The target was a single-stranded DNA-binding protein from Clostridium, and the sequence shown may be one domain of it.

Target: MNKVYLIGRVTRDLELQHYGTSKRSYIQFTLAVNEYNSATKQDSTNFINVVAFDRKAEILSQYITKGHKLSIQGKIRTGSYFDKNNEKKYTVDIILDDFNFIDNKPNVI

Starting binder, an antibody Fv (VH and VL): VH: EVKLLESGPGLVAPSESLSITCTISGFSSTSYRVSWIRQPPGKGLEWLGVIYPRGTAWFNSLFKSRLSITRDNSKSQVFLEMDSLQTDDTAMYYCAKIASFGIMDYWGQGTSVTVSS VL: EIVMTQSPKFMSTSIGDRVNITCKATQNIDQFLTWYQQKPGQSPQALIFLASQRYTGVPARFTGSGSGTDFTLTINNVKSEDLADYFCLQNVTIENTFGSGTKLEIK

Predicted complex (target, then binder):
Amino acid sequence: MNKVYLIGRVTRDLELQHYGTSKRSYIQFTLAVNEYNSATKQDSTNFINVVAFDRKAEILSQYITKGHKLSIQGKIRTGSYFDKNNEKKYTVDIILDDFNFIDNKPNVI
Amino acid sequence: EVKLLESGPGLVAPSESLSITCTISGFSSTSYRVSWIRQPPGKGLEWLGVIYPRGTAWFNSLFKSRLSITRDNSKSQVFLEMDSLQTDDTAMYYCAKIASFGIMDYWGQGTSVTVSS
Amino acid sequence: EIVMTQSPKFMSTSIGDRVNITCKATQNIDQFLTWYQQKPGQSPQALIFLASQRYTGVPARFTGSGSGTDFTLTINNVKSEDLADYFCLQNVTIENTFGSGTKLEIK
């Protein structure tokens, strides 16, 4: 079982992209997910990378803007690569399966 | 106050190119997408394309080979270019700001373009 | 490509009437439909988004309904200022499509 449920705010404007030669649509964005730590009595924020494809990507790229509150469900995808210094770097992304708008108020002033 | 203003040539000869400038004030053009729409006289609205804050543009496939949409964020301007104009390209041309939920919430007043010899 | 067909193309009505304007999509667009109003000599203005949500400042007599492929804009208690062209727009795809349009005249 690989399931993730998140509620957070989009940290920047979204931009629709093409994937590969097939011209599939996708979008990458970051959710800011706040948590309260009762032990330290402080808020903390996790920045979670999300990837959406095809129809979901086209909708999201047109409907959400920076600061928009979004509910998502998806699955974790991990990866790695070697950077310019030949150091192994690890990645974690959420592959979006579905989303819901939390706030229907248009425009951010 | 949010405002968009289109500025174009008015009259264009057939087979020539069109260039329209959308000048934006009252919001940061680096934060919002801008779309282009046209309306031939007495007819409906035709969506032409959209440009994202970082400069990626997407087009109506019927016009894709003839259209270019670019932006200069330092001047708060978005540009529409269209090649090989014909008389049926005669229309009112609008730019519009896109808000959350995909709403075109502010439109320019439009600029009239007539293609005639 | 998703085609949006509006009906009726033209409508003449009286002040106080209730008007229904329909918009039909060739493919399922869920609730991702926006209605625009264009008064004579003016640029379009947003009325309804997400098929049923009124945009800021839109009078309550304007309501939107439907999902999937069939959508309706309803104008209750029509007023003289409602003389306009009405357009639906789908934006489930990056290539947006406006509906064919409905011209509303007031007697």

Every structure and binding outcome described here was computed, not measured in a laboratory. Residues are numbered sequentially along each chain.

The first variant combined VH P53->M, VH W58->R, VH F101->K and VL F49->V. In the parent, here the starting design, P53 in CDR-H2 had no steady target contact, while W58 in the same loop packed against target L16, Q17 and H18. F101 in CDR-H3 paired backbone to backbone with target Y63, and its ring lay against Y63, H68, F101, N104, K105 and P106. VL F49, a framework residue, rested on P106. The model expected binding to fall sharply, and the parent was retained. None of the four new side chains could be placed reliably. Lysine probably suited the greasy, aromatic ground under VH 101 poorly, but the four effects cannot be separated.

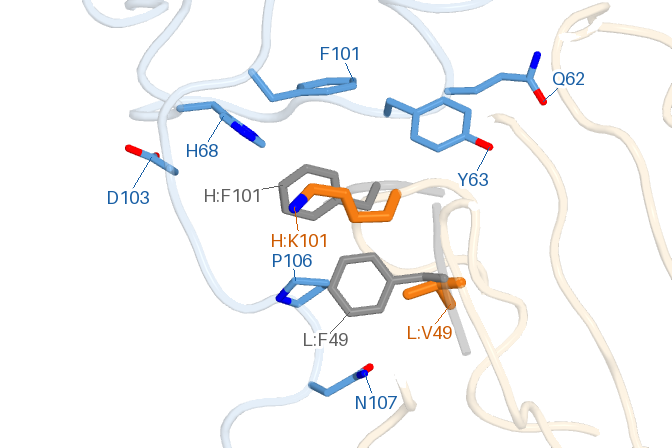
Close-up of VH F101->K and VL F49->V, with the old side chains gray, the new ones orange and the target's residues, including Y63, F101 and P106, blue. Here and below, any dashes link polar atoms that lie close in one sampled model; only those that persist from model to model count as bonds in the text.

The next variant carried one substitution, VH F101->M, at the same CDR-H3 position over target Y63, H68, F101, N104, K105 and P106. The binder with M101 was predicted to be a stronger hit than the parent, and it became the new parent. M101 kept the backbone pairing with Y63 and the packing on Y63, H68, F101 and N104, but gave up K105 and P106. Nearby, VH Y52 gained contact with L16 and VH S100 with T65. Methionine is hydrophobic and flexible, which may have let it fit this patch with less bulk than phenylalanine.

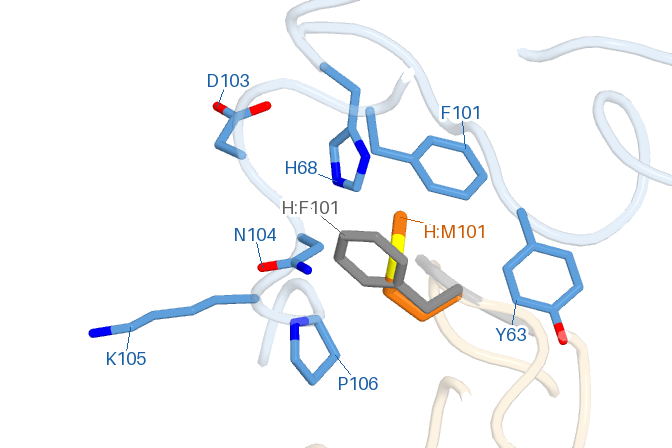
Close-up of VH F101->M beside target residues Y63, H68, F101 and P106.

VH W58->N was then tested alone. In the parent, W58 in CDR-H2 packed on target L16, Q17 and H18, and its side chain hydrogen-bonded to the backbone of L16. Relative to the parent, the variant was predicted to be far worse, so W58 stayed. N58 only grazed H18, and the neighboring contacts of VH Y52 with L16 and of VH T56 with E15 were weakened too. Asparagine is small and polar, and probably could not replace the broad aromatic surface of tryptophan.

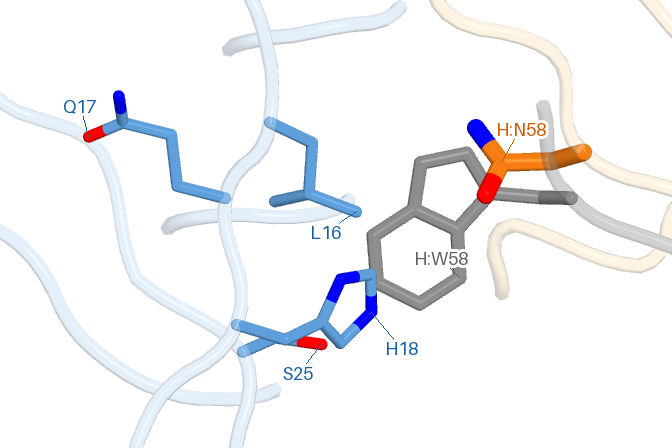
Close-up of VH W58->N beside target residues L16, Q17, H18 and S25.

The following variant joined VH M101->I to three substitutions in CDR-L3: VL N91->S, V92->A and T93->K. M101 held its backbone pairing with target Y63 and its hydrophobic contacts. N91 hydrogen-bonded to Y63 and, through its backbone, to Q62; V92 packed on R55 and I59; T93 made a backbone hydrogen bond to Q62. According to the structural model, the combination greatly decreased binding to the target, and the parent was unchanged. I101 touched Y63 and P106 but lost the backbone pairing with Y63. S91 and K93 kept the listed bonds of their predecessors, whereas A92 made only slight contacts. Alanine's smaller side chain offers less hydrophobic surface than valine's, though the loss cannot be assigned to any one substitution.

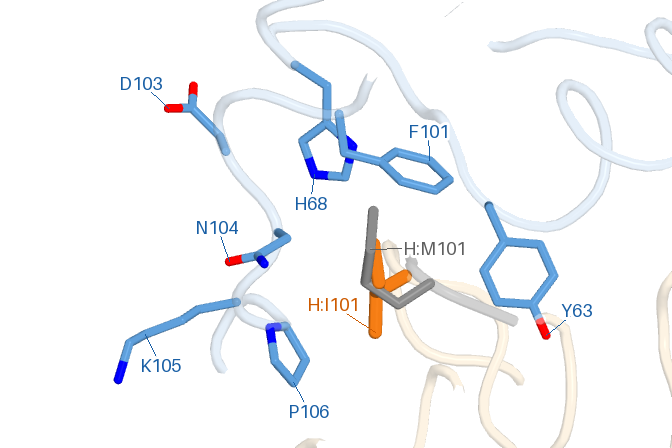
Close-up of VH M101->I beside target residues Y63, H68, F101 and P106.

Three tyrosines entered CDR-L3 together: VL T93->Y, I94->Y and N96->Y. In the parent, T93 made a backbone hydrogen bond to target Q62, N96 hydrogen-bonded to Q62, and I94 packed on L16, E58 and Q62 while its backbone bonded to E58. Predicted affinity for the target after these substitutions was greatly reduced, and none was kept. The model gave no dependable position for any of the new side chains. Three bulky rings were probably too much for this closely packed loop, but which one did most harm is unknown.

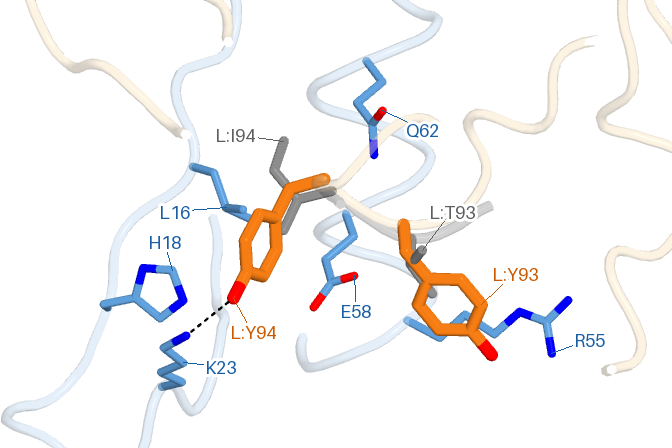
Close-up of VL T93->Y and I94->Y beside target residues L16, R55, E58 and Q62.

The next variant combined VH Y52->N, VH S100->F, VH G102->N and VL I29->Q. Y52 packed on target L14, E15, L16 and S61 and hydrogen-bonded to S61, including its backbone. S100 lay against T65 and bonded to the backbone of N107, G102 paired backbone to backbone with Q62, and I29 met R55 only lightly. Taken together, these substitutions seemed to hurt binding in the prediction, and the parent stood. N52 merely brushed E15, and F100 shifted to K105. N102 found new contacts with Q62 and Y63, while Q29 changed little. The smaller, polar N52 probably sacrificed useful packing, though the other substitutions may have contributed.

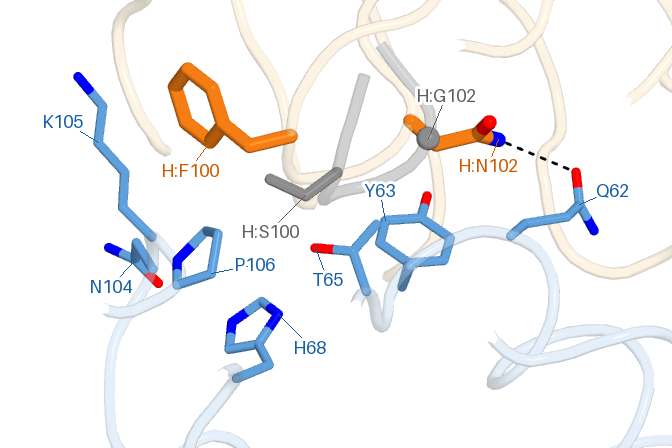
Close-up of VH S100->F and G102->N beside target residues Q62, Y63, K105 and P106.

VH T56->N was a single substitution in CDR-H2. T56 packed on target E15 and hydrogen-bonded to it through both backbone and side chain. The model expected binding to hold at about the parent's level, and T56 was kept. N56 left E15 and instead hydrogen-bonded to the backbone of L16, while VH W58 lost its own bond there and VH Y52 its packing on L16. One polar side chain had replaced another, and the exchanged contacts may roughly have balanced.

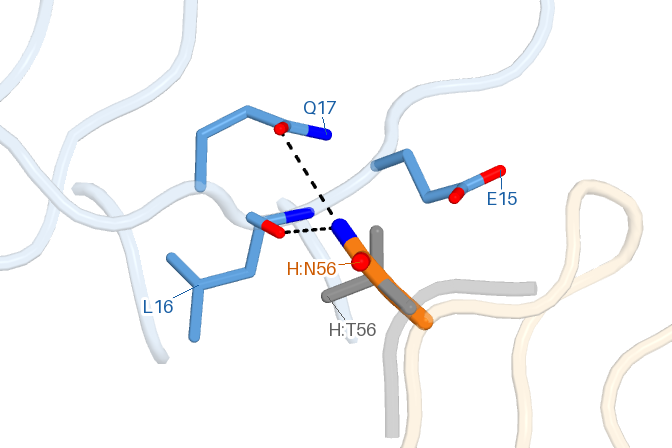
Close-up of VH T56->N beside target residues E15, L16 and Q17.

Another variant joined VH W58->S, VL D30->Y and VL N96->L. W58 covered target L16, Q17 and H18, D30 in CDR-L1 formed a salt bridge with R55, and N96 in CDR-L3 hydrogen-bonded to Q62. This binder was predicted to be a much weaker hit than the parent, which remained in place. None of the three replacements settled into a reliable position. Serine lacks tryptophan's aromatic surface, tyrosine lacks aspartate's charge and leucine cannot hydrogen-bond through its side chain; any of these losses may have mattered.

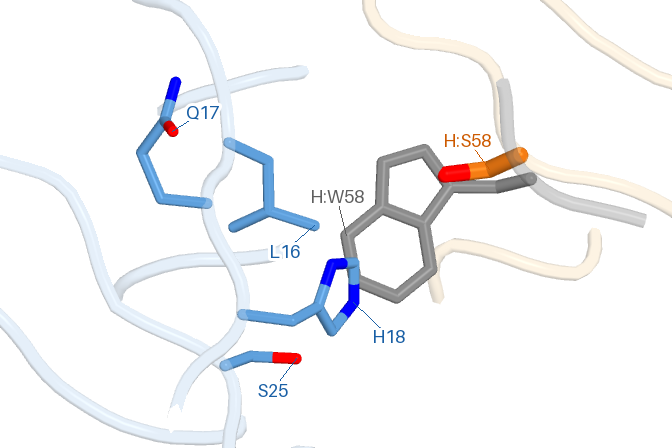
Close-up of VH W58->S beside target residues L16, Q17, H18 and S25.

VL D30->W tested the CDR-L1 position by itself, replacing the aspartate that formed a salt bridge with target R55. Against the parent, the variant was predicted to be worse, and D30 was retained. W30 had only a marginal contact with R55, and the backbone hydrogen bond from VL N28 to R55 also disappeared. The likely reason is charge: neutral tryptophan cannot form a salt bridge with arginine.

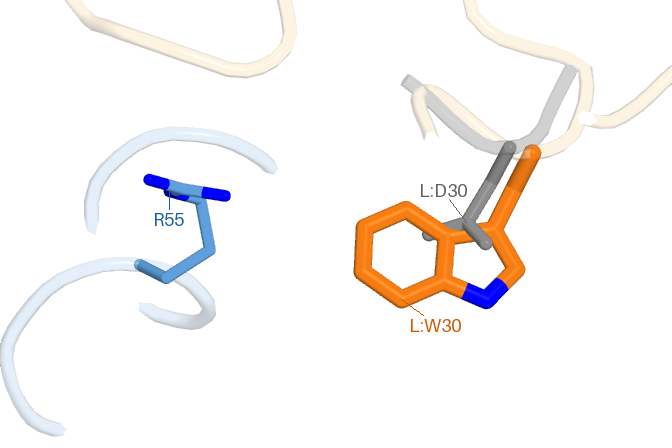
Close-up of VL D30->W beside target residue R55.

VH I103->W changed a CDR-H3 residue that had no steady target contact in the parent. According to the structural model, the substitution sharply decreased binding to the target, and I103 was kept. W103 actually gained packing on target P106, so the contacts do not explain the loss. Tryptophan's much larger size may have strained the surroundings, but that is only a guess.

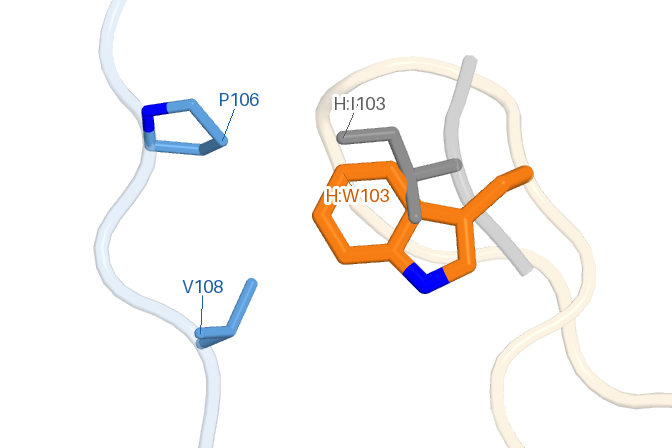
Close-up of VH I103->W beside target residues P106 and V108.

The next variant combined VH Y52->F with VL N91->S and VL T93->D. Y52 packed on target L14, E15, L16 and S61 and hydrogen-bonded to S61; N91 bonded to Y63 and Q62; T93 made its backbone bond to Q62. Predicted affinity for the target improved, and all three substitutions were carried forward. F52 kept its packing on E15, L16 and S61 without the hydrogen bonds. S91 preserved the contacts of N91. D93 kept the backbone bond but sat near the like-charged E58, and the salt bridge between VL D30 and R55 was lost. Retained aromatic packing at VH 52 may have helped, yet the gain belongs to the combination.

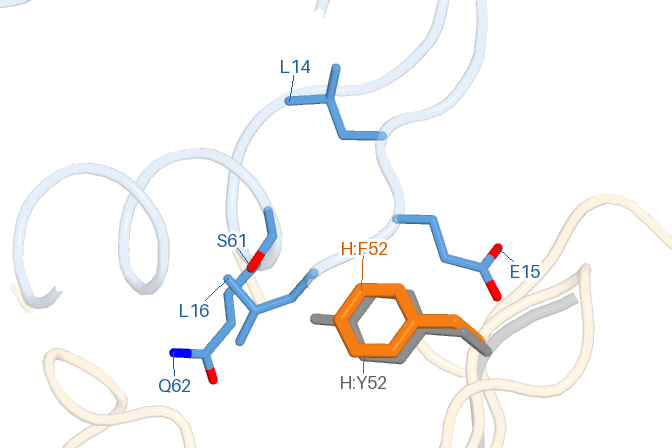
Close-up of VH Y52->F beside target residues L14, E15, L16 and S61.

VH S29->D placed an acidic side chain in CDR-H1, where serine had no steady target contact. The substitution seemed not to matter for predicted binding, and S29 was kept. D29 had no steady contact either, which probably explains why the added charge had so little effect.

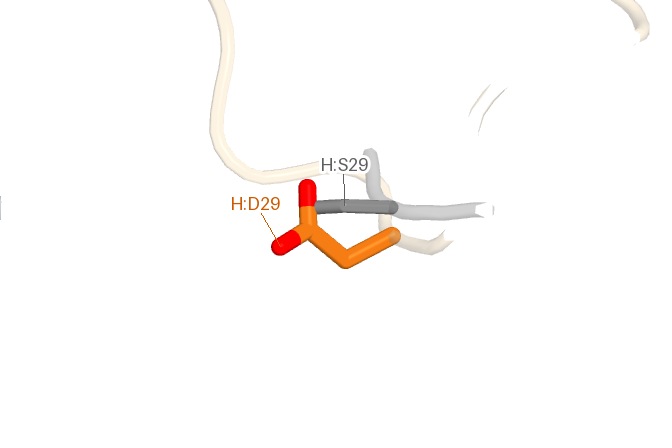
Close-up of VH S29->D, with no target residue close enough to be drawn.

Four substitutions then came together: VH A57->T, VH I98->L, VL Q31->K and VL F32->Y. A57 in CDR-H2 only skimmed target H18, and I98 and Q31 had no steady contact. F32 in CDR-L1 packed on I59, Y63 and F101. The model expected binding to rise, and the whole set became part of the new parent. T57 gained a backbone hydrogen bond to H18, L98 came just within reach of Q62, K31 remained without steady contact, and Y32 preserved the packing of F32. Elsewhere, VH R33 lost contacts with Q62 and VL N28 its bond to R55. Keeping an aromatic ring at VL 32 was probably favorable, but no single substitution can claim the improvement.

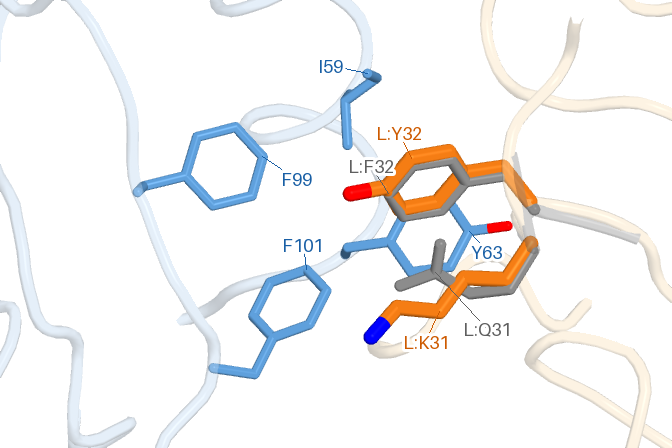
Close-up of VL Q31->K and F32->Y beside target residues I59, Y63, F99 and F101.

The next variant joined VH W58->L, VH S100->N and VL L50->F. W58 now packed on target L16, Q17, H18 and S25 and hydrogen-bonded to the backbone of L16. S100 bonded to the backbone of N107, and L50 in CDR-L2 packed on Y63 and N104. The binder was predicted to be a far weaker hit than the parent, which was left as it was. L58 still packed on L16 and H18, while N100 gained several contacts, including hydrogen bonds to H68 and the backbones of K105 and N107. F50 moved onto F101. Leucine is hydrophobic but smaller than tryptophan and cannot hydrogen-bond through its side chain, which may have outweighed N100's gains.

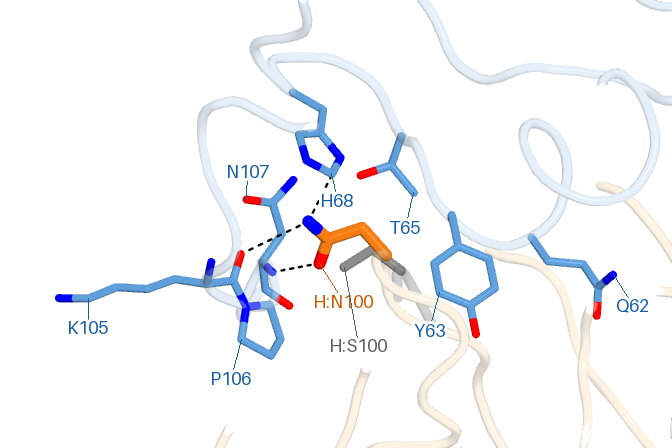
Close-up of VH S100->N beside target residues T65, H68, K105 and N107.

VH F52->S was made alone, replacing the CDR-H2 ring that packed on target E15, L16 and S61. Relative to the parent, it was predicted to be worse, and F52 was retained. S52 gained a hydrogen bond to E15, but backbone bonds to E15 from VH R54, G55 and T56 were lost, while VH M101 gained a backbone pairing with Q62. Small, polar serine probably could not supply the hydrophobic packing of phenylalanine.

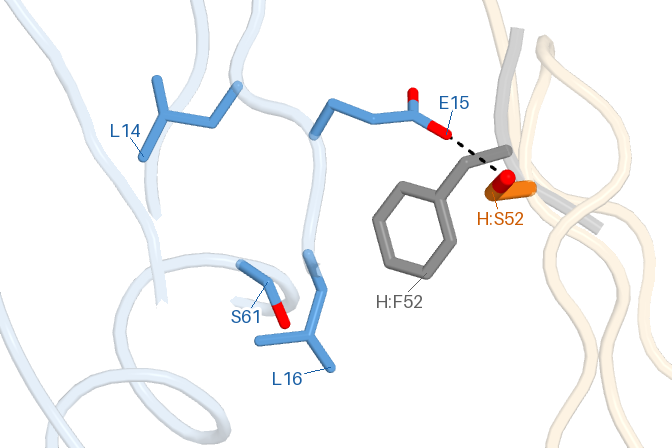
Close-up of VH F52->S beside target residues L14, E15, L16 and S61.

The best design overall was therefore the variant that introduced VH A57->T, VH I98->L, VL Q31->K and VL F32->Y, which also carried VH Y52->F, VH F101->M, VL N91->S and VL T93->D from earlier steps. It was predicted to bind far better than the starting design. In its modelled interface, VL D93 formed a salt bridge with target R55 despite lying near E58.

Best design: VH: EVKLLESGPGLVAPSESLSITCTISGFSSTSYRVSWIRQPPGKGLEWLGVIFPRGTTWFNSLFKSRLSITRDNSKSQVFLEMDSLQTDDTAMYYCAKLASMGIMDYWGQGTSVTVSS VL: EIVMTQSPKFMSTSIGDRVNITCKATQNIDKYLTWYQQKPGQSPQALIFLASQRYTGVPARFTGSGSGTDFTLTINNVKSEDLADYFCLQSVDIENTFGSGTKLEIK

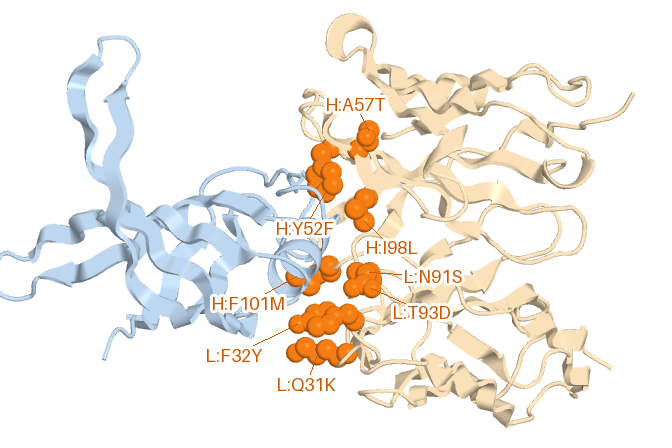
The whole final complex, with the target pale blue, the binder pale orange and the side chains that differ from the start shown as orange spheres.

For this target, the predictions favor a large aromatic anchor at VH 58 over L16, Q17 and H18. Asparagine alone was far worse there, and arginine, serine and leucine all appeared in combinations that fared equally badly. VH 52 favors an aromatic residue against E15, L16 and S61: serine alone was worse, and asparagine was part of a weaker set. At VH 101, facing Y63 and its hydrophobic neighbors, flexible methionine was preferred to phenylalanine, while lysine and isoleucine occurred only in poor combinations. VH 103 favors isoleucine over tryptophan, for reasons the contacts leave open.

On VL, an aromatic residue at position 32 suits I59, Y63 and F101. Near R55, the predictions favor acidic side chains: D30 outperformed tryptophan directly, whereas support for D93 comes only from a combined change. Serine at VL 91 kept the contacts with Q62 and Y63. Caution is also advised before putting tyrosine at VL 93, 94 and 96 together, since that crowded set fared very poorly. VH 29 and VH 56 appeared more tolerant, at least of the single substitutions tested.